# Substitutions in a minibinder against a Roseovarius Hpt domain

The binder covered a helical face of an Hpt domain-containing protein from Roseovarius, where a hydrophobic patch lay among charged and polar side chains. All structures and binding outcomes here were predicted, and none was measured by experiment.

Target: MSHDLQTRERQRIDEAIASLRIKFVDTLEERILDIEALLQYCRTAENRSRAFQEIARKAHNLAGVAPSLGFDAIGDAAREAETIAGDASADPATVIQKVETLLDEMEVVLDQDAV

Starting binder: SPENLEDFSEEEKEVYEKYAEKIYEMFGDPEKLKIVLYLLKLMIMIFGSNEEDLEEFLEQVEGLA

Predicted starting complex, target first:
């Protein structure tokens, strides 16, 4: 009785985490499109700084949530993209490359769930 | 940590505090409370301040109380 109740509560928590993982994956397509739209603004110098700041904010969110749900590759790429996009002295081409790496990691996860 | 809201917008902080208050009222067990508040934080990071999703979450965790 006591052992079974503790097991059921743990299962409910694990199910809640699994549900959050699924919900996070469901947001990835929209997150990819949002970041890709911001990359279009990075093509001109006049919008680049603002676009990089917004990319850094979105990457920060991903770095905070993805590792907690077991998506370490997304988390690592997001932290790198956040750091470089928030660095005003960084070469824009390097920032774009790191952001594209983040998008690639997100695409990998999205493709694994497409089946 | 569930109390670390440094990354939340003011709107997200307001939503977190509103739902955290409801969670504090539901749970007496400190260990369950900590877990559910952590899940609330993750929900807000995923969905932002969408209260419909948060009300559904609250219904789901009520069974742990």
């Amino acid at each position: 009785m006591s052992h079974d109740l503790q097991t059921r509560e743990r299962q409910r928590i694990d199910e809640a985490i699994a549900s959050l993982r699924i919900k996070f994956v469901d947001t990835l397509e929209e997150r990819i499109l949002d970041i890709e739209a911001l990359l279009q603004y990075c093509r001109t110098a006049e919008n680049r700084s603002r676009a990089f700041q917004e990319i850094a904010r979105k990457a920060h969110n991903l770095a905070g949530v993805a590792p907690s749900l077991g998506f370490d590759a997304i988390g690592d790429a997001a932290r790198e993209a956040e750091t470089i996009a928030g660095d005003a002295s960084a070469d824009p081409a390097t920032v774009i490359q790191k952001v594209e790496t983040l998008l690639d990691e997100m695409e990998v996860v999205l493709d694994q769930d497409a089946v | 940590s569930p109390e670390n809201l440094e990354d939340f917008s003011e709107e997200e902080k307001e939503v977190y505090e509103k739902y955290a208050e409801k969670i504090y009222e539901m749970f007496g067990d400190p260990e369950k409370l900590k877990i559910v508040l952590y899940l609330l934080k993750l929900m807000i990071m995923i969905f932002g301040s969408n209260e419909e999703d948060l009300e559904e979450f609250l219904e789901q965790v009520e069974g742990l109380a």

Binder helix 2 crossed the patch at target L20, F24 and V65, while helix 3 reached target R12. Each step altered the baseline, meaning the best design so far, and was compared with it. Substitutions always refer to the binder.

## Step 1: I46Q

Binder I46 rested on target L20, F24 and V65. With I46Q, predicted binding was far weaker. No reliable bound arrangement emerged, probably because a polar amide was poorly suited to this hydrophobic patch.

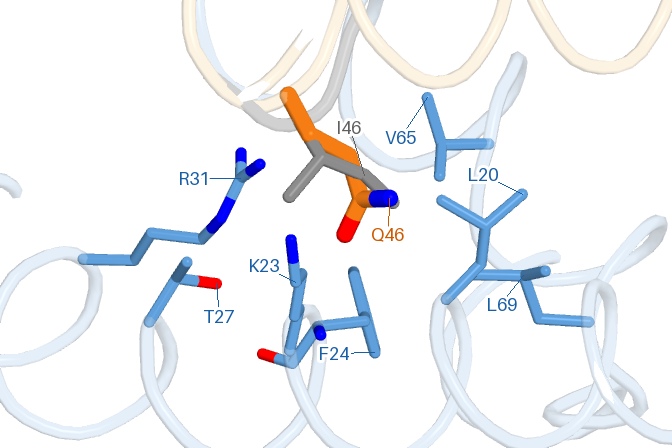
I46Q near target L20, F24 and V65, with the old side chain gray, the new one orange and target residues blue. Dashes in these pictures mark polar contacts in a single prediction; a bond that most other predictions lack is treated as absent in the text.

## Step 2: I35L, Y38F, L39E, I46G

Binder I35 touched target I13, Y38 hydrogen-bonded to target S68, and L39 and I46 shared target L20. Computed binding fell sharply, and the binder could not be placed with confidence. Removing a hydroxyl, adding a charge beside L20 and stripping the side chain from 46 could each have contributed.

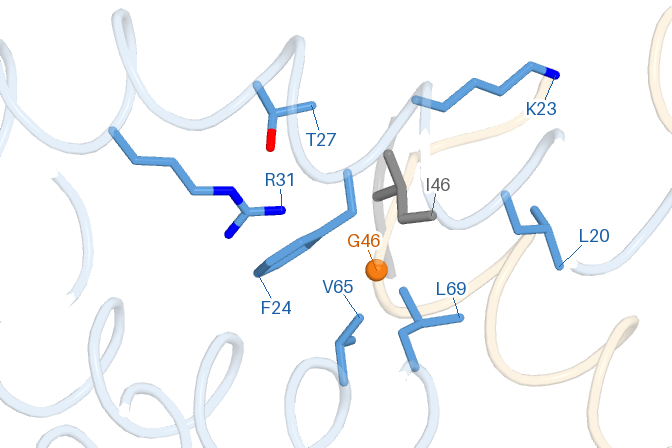
I46G near target L20, F24 and V65.

## Step 3: K32N, I35F, I46Y, F47W

Binder K32 formed a salt bridge with target E9, while I35, I46 and F47 met the target's I13, hydrophobic patch and K23, respectively. The variant was expected to be a much weaker binder. Its position was uncertain; the lost charge pair or crowding by three larger aromatics may have been responsible.

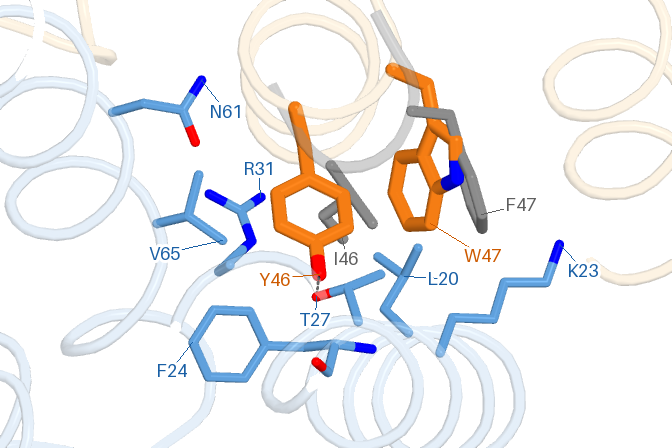
I46Y and F47W near target L20, K23 and F24.

## Step 4: G63P

Binder G63, in helix 3, made a backbone hydrogen bond to target R12. Predicted binding improved, and G63P entered the baseline. The proline ring lay against R12 in place of that bond, and binder K32 added packing against target E9. Proline plausibly offered more nonpolar surface to the arginine's long side chain and restrained the backbone.

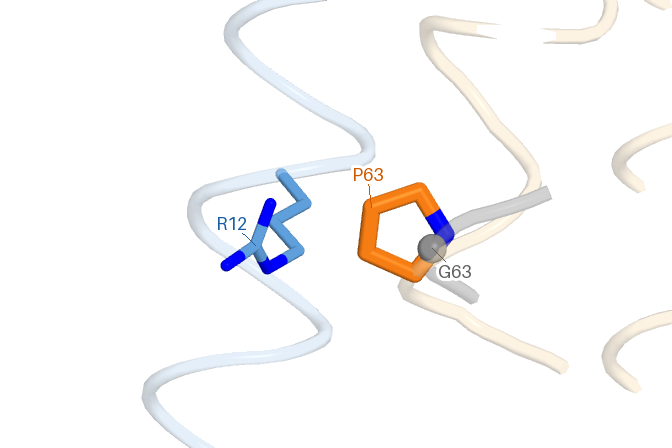
G63P beside target R12.

## Step 5: K32H, I35Y, D53W, Q60A

Binder K32, I35 and Q60 contacted target E9, I13 and A16, respectively, and D53 grazed target K23. The set was computed to be highly unfavorable. Y35 retained I13 and W53 leaned on K23, but H32 only hydrogen-bonded to E9 and A60 had no lasting contact. Losing the salt bridge and the A16 packing may have outweighed the new contact.

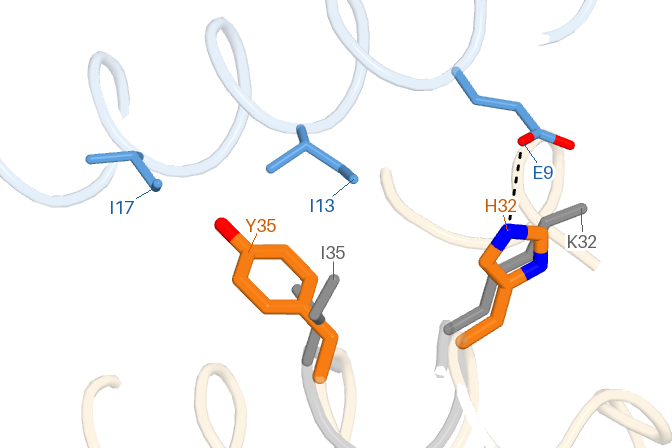
I35Y and K32H near target E9, I13 and I17.

## Step 6: S49L, Q60F, P63G, L64I

Binder loop residue S49 had no stable target contact, Q60 and P63 met target A16 and R12, and L64 spanned target E9, R12 and I13. Computed binding went down steeply. L49 stayed unengaged, F60 kept A16, G63 regained its backbone bond, and I64 touched only R12. Undoing the proline probably accounted for part of the loss.

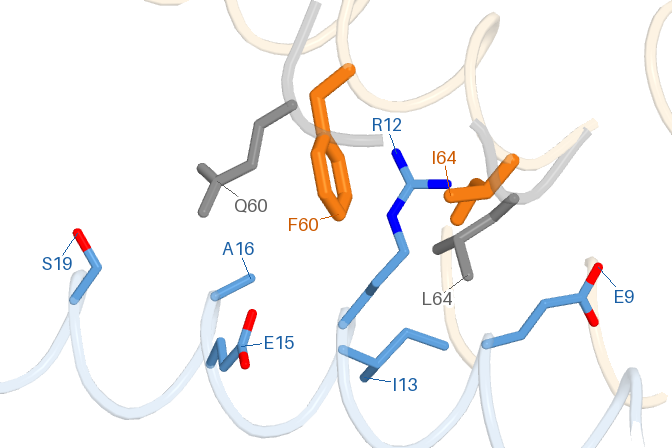
L64I and Q60F near target R12, I13 and A16.

## Step 7: M43F

Binder M43 lay against target L20. Predicted binding was reduced by the substitution. F43 still reached L20, but binder Q60 and P63 lost their packing on target A16 and R12, suggesting that the rigid ring shifted helix 3 relative to the target.

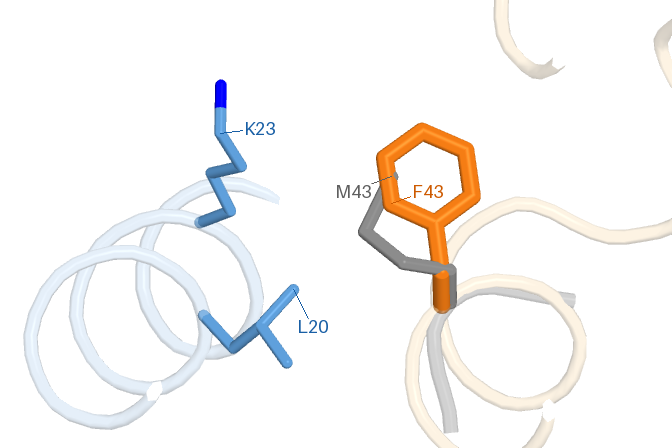
M43F near target L20 and K23.

## Step 8: I46H, Q60W

Binder I46 occupied the hydrophobic patch, with a backbone hydrogen bond to target R31, and Q60 touched target A16. Predicted binding was much weaker. H46 lost L20 and hydrogen-bonded to target R31 and N61, while W60 engaged target R12 and E15. Binder F47 gained target L20 and F24, but M45 lost its packing on target G64 and V65. The added contacts apparently did not compensate for the rearranged core.

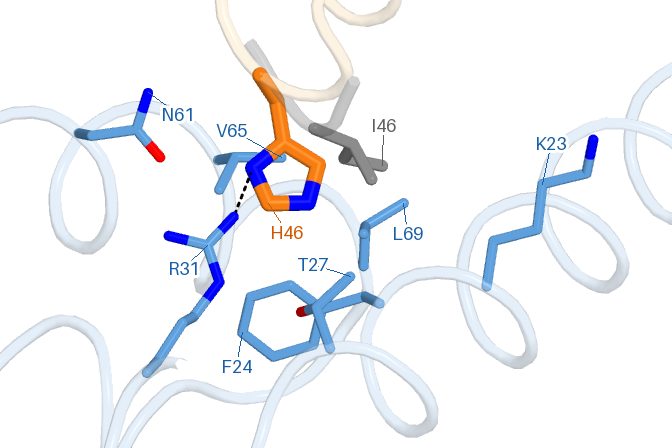
I46H near target F24, R31, N61 and V65.

## Step 9: S49P, L64I

Binder S49 made no persistent target contact, whereas L64 touched target E9, R12 and I13. The pair was computed to be unfavorable. P49 remained unengaged, and I64 kept R12 and I13 but lost E9. Either that loss or strain from a proline in the loop could have been the cause.

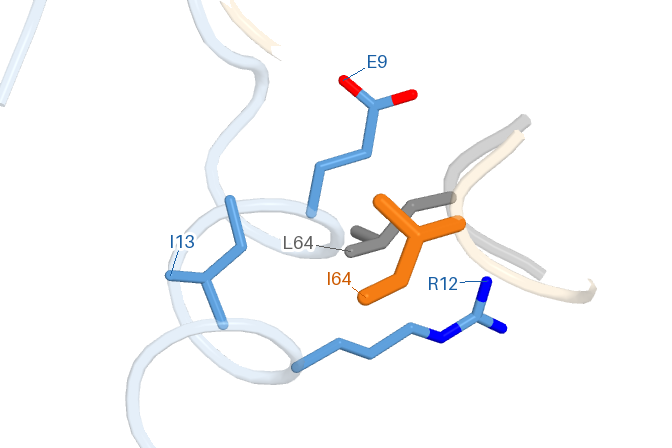
L64I near target E9, R12 and I13.

## Step 10: K32H, P63H

Binder K32 paired with target E9, and P63 sat against target R12. Computed binding dropped greatly. H32 touched and hydrogen-bonded to E9 without a salt bridge, as suits a mostly neutral side chain, and H63 found no steady partner. Binder Q60 lost target A16 and L64 lost target E9 and I13, suggesting that this end of the interface had loosened.

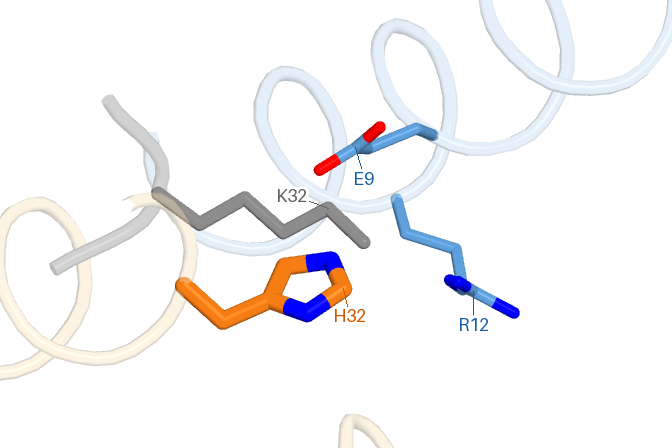
K32H near target E9 and R12.

## Step 11: L42F, F47D, D53P, P63E

Binder L42 contacted target L20 and S68, F47 and more faintly D53 met target K23, and P63 met target R12. The result was expected to be a far weaker binder, and no dependable complex was modelled. Possible causes included extra bulk at 42, a helix-disrupting proline at 53 and the lost ring at 63.

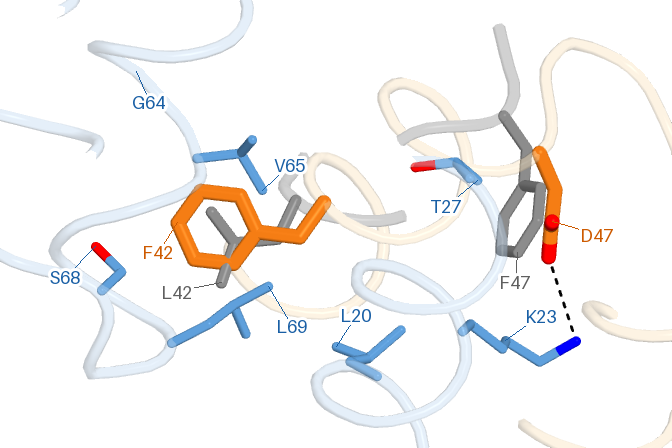
L42F and F47D near target L20, K23 and S68.

## Step 12: I35L, L42F, M45L, D53N

Binder I35 touched target I13, L42 met target L20 and S68, and D53 brushed target K23. M45 covered target G64 and V65, its backbone bonded to target N61. Predicted binding was severely reduced, again without a trustworthy placement. A ring at 42 or branching at 45 may have clashed with the target helix, though neither was tested alone.

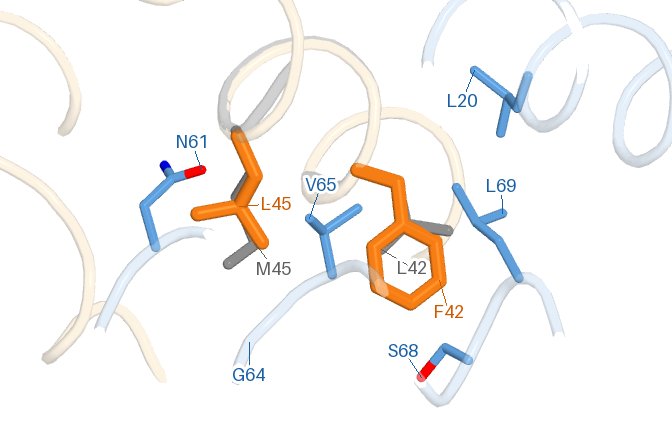
M45L and L42F near target L20, G64, V65 and S68.

## Step 13: L42M, F47L

Binder L42 lay on target L20 and S68, and F47 on target K23. Computed binding went up, so both substitutions were kept. M42 also reached target L69, L47 retained K23, and binder M43 and I46 gained packing on that lysine. The flexible methionine and smaller leucine together may have let helix 2 settle closer.

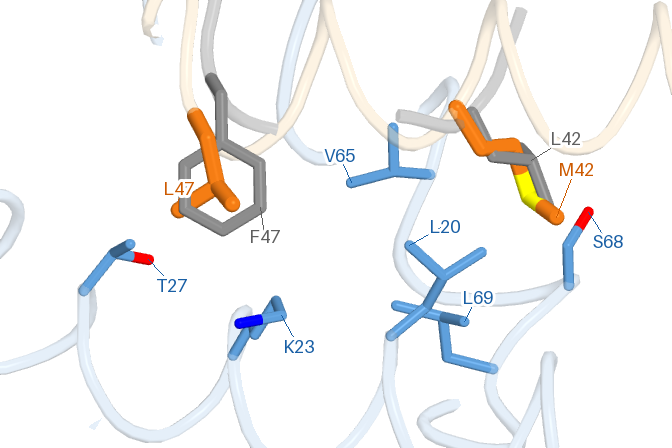
L42M and F47L near target L20, K23, S68 and L69.

## Step 14: E6D, M42L, M43L, L64I

Binder E6 had no regular target partner. M42 touched target L20, S68 and L69, M43 touched target L20 and K23, and L64 touched target E9, R12 and I13. Predicted binding was stronger, and all four joined the baseline.

L42 exchanged L69 for target V65, L43 kept both partners, I64 lost E9, and D6 stayed unengaged. Leucines, being less flexible than methionines, may have fitted the patch at a lower entropic cost. L64I had also appeared in steps 6 and 9, so its own effect remained unresolved.

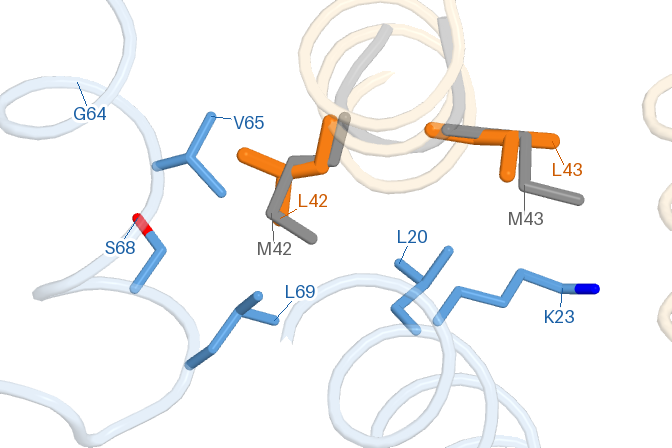
M42L and M43L near target L20, K23 and V65.

## Step 15: D7G, V15A, G28P, L47V

Binder D7 touched and hydrogen-bonded to target H60, and L47 lay against target K23; V15 and G28 had no consistent target contacts. The combination was computed to be favorable and became the baseline. G7 and V47 only skimmed their former partners, and A15 and P28 remained unengaged, but binder D53 formed a salt bridge with K23. The smaller valine may have made room for that pairing, though changes within the binder's fold could also have helped.

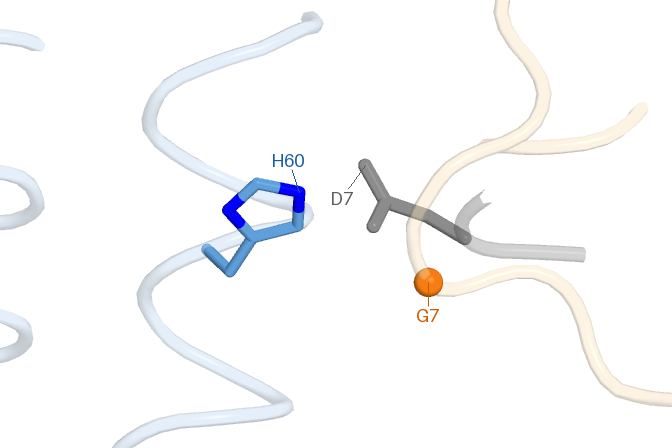
D7G beside target H60.

## Step 16: E31S, L42Y, L43Q, I46V

Binder E31 had no stable target contact, while L42, L43 and I46 all converged on target L20. Predicted binding was weaker. Y42 and Q43 hydrogen-bonded to target S68 and K23, respectively, and V47 gained packing on K23. However, binder positions 39, 42 and 46 lost L20, V46 also lost target V65, and both the Y38 hydrogen bond and the D53 salt bridge disappeared. Thinner hydrophobic coverage probably contributed.

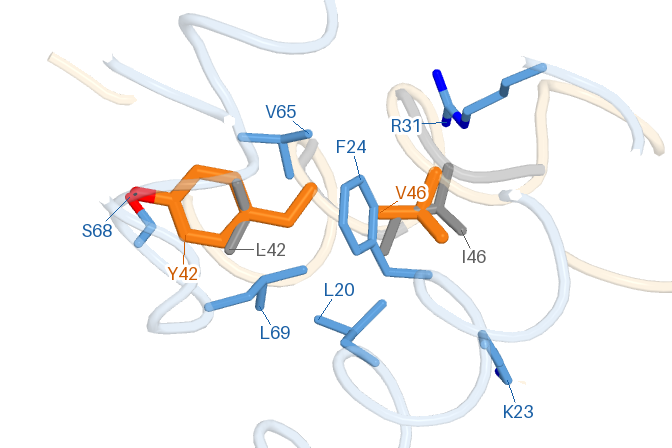
I46V and L42Y near target L20, F24, V65 and S68.

## The resulting design

The design from step 15 was the best overall, with a confidently modelled interface and far stronger predicted binding than the start. It carried E6D, D7G, V15A, G28P, M43L, F47V, G63P and L64I.

Final binder: SPENLDGFSEEEKEAYEKYAEKIYEMFPDPEKLKIVLYLLKLLIMIVGSNEEDLEEFLEQVEPIA

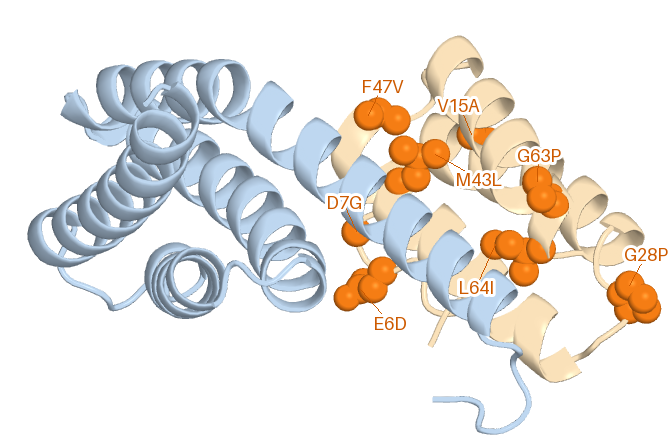
The final complex, with the target pale blue, the binder pale orange and side chains that differ from the start as orange spheres.

## What the predictions favored

The predictions favored aliphatic side chains on helix 2: binder L39, L42, L43 and I46 around target L20, M45 over target G64 and V65, and I35 against target I13. Position 46 appeared especially dependent on isoleucine, although only glutamine was tested there alone. On helix 3, proline at 63 suited target R12, supported by I64 beside it and Q60 on target A16.

Polar contacts bordered this core. Binder K32 paired with target E9, D53 and E56 with target K23, and Y38 hydrogen-bonded to target S68. Smaller aliphatic residues at 47 accompanied predicted gains, and the hydrogen bond to target H60 appeared dispensable.

The clearest substitutions to avoid were glutamine at 46 and phenylalanine at 43. Aromatics at 42 or 46, loss of the lysine at 32 and replacement of the proline at 63 also accompanied weaker predicted binding, though always alongside other substitutions.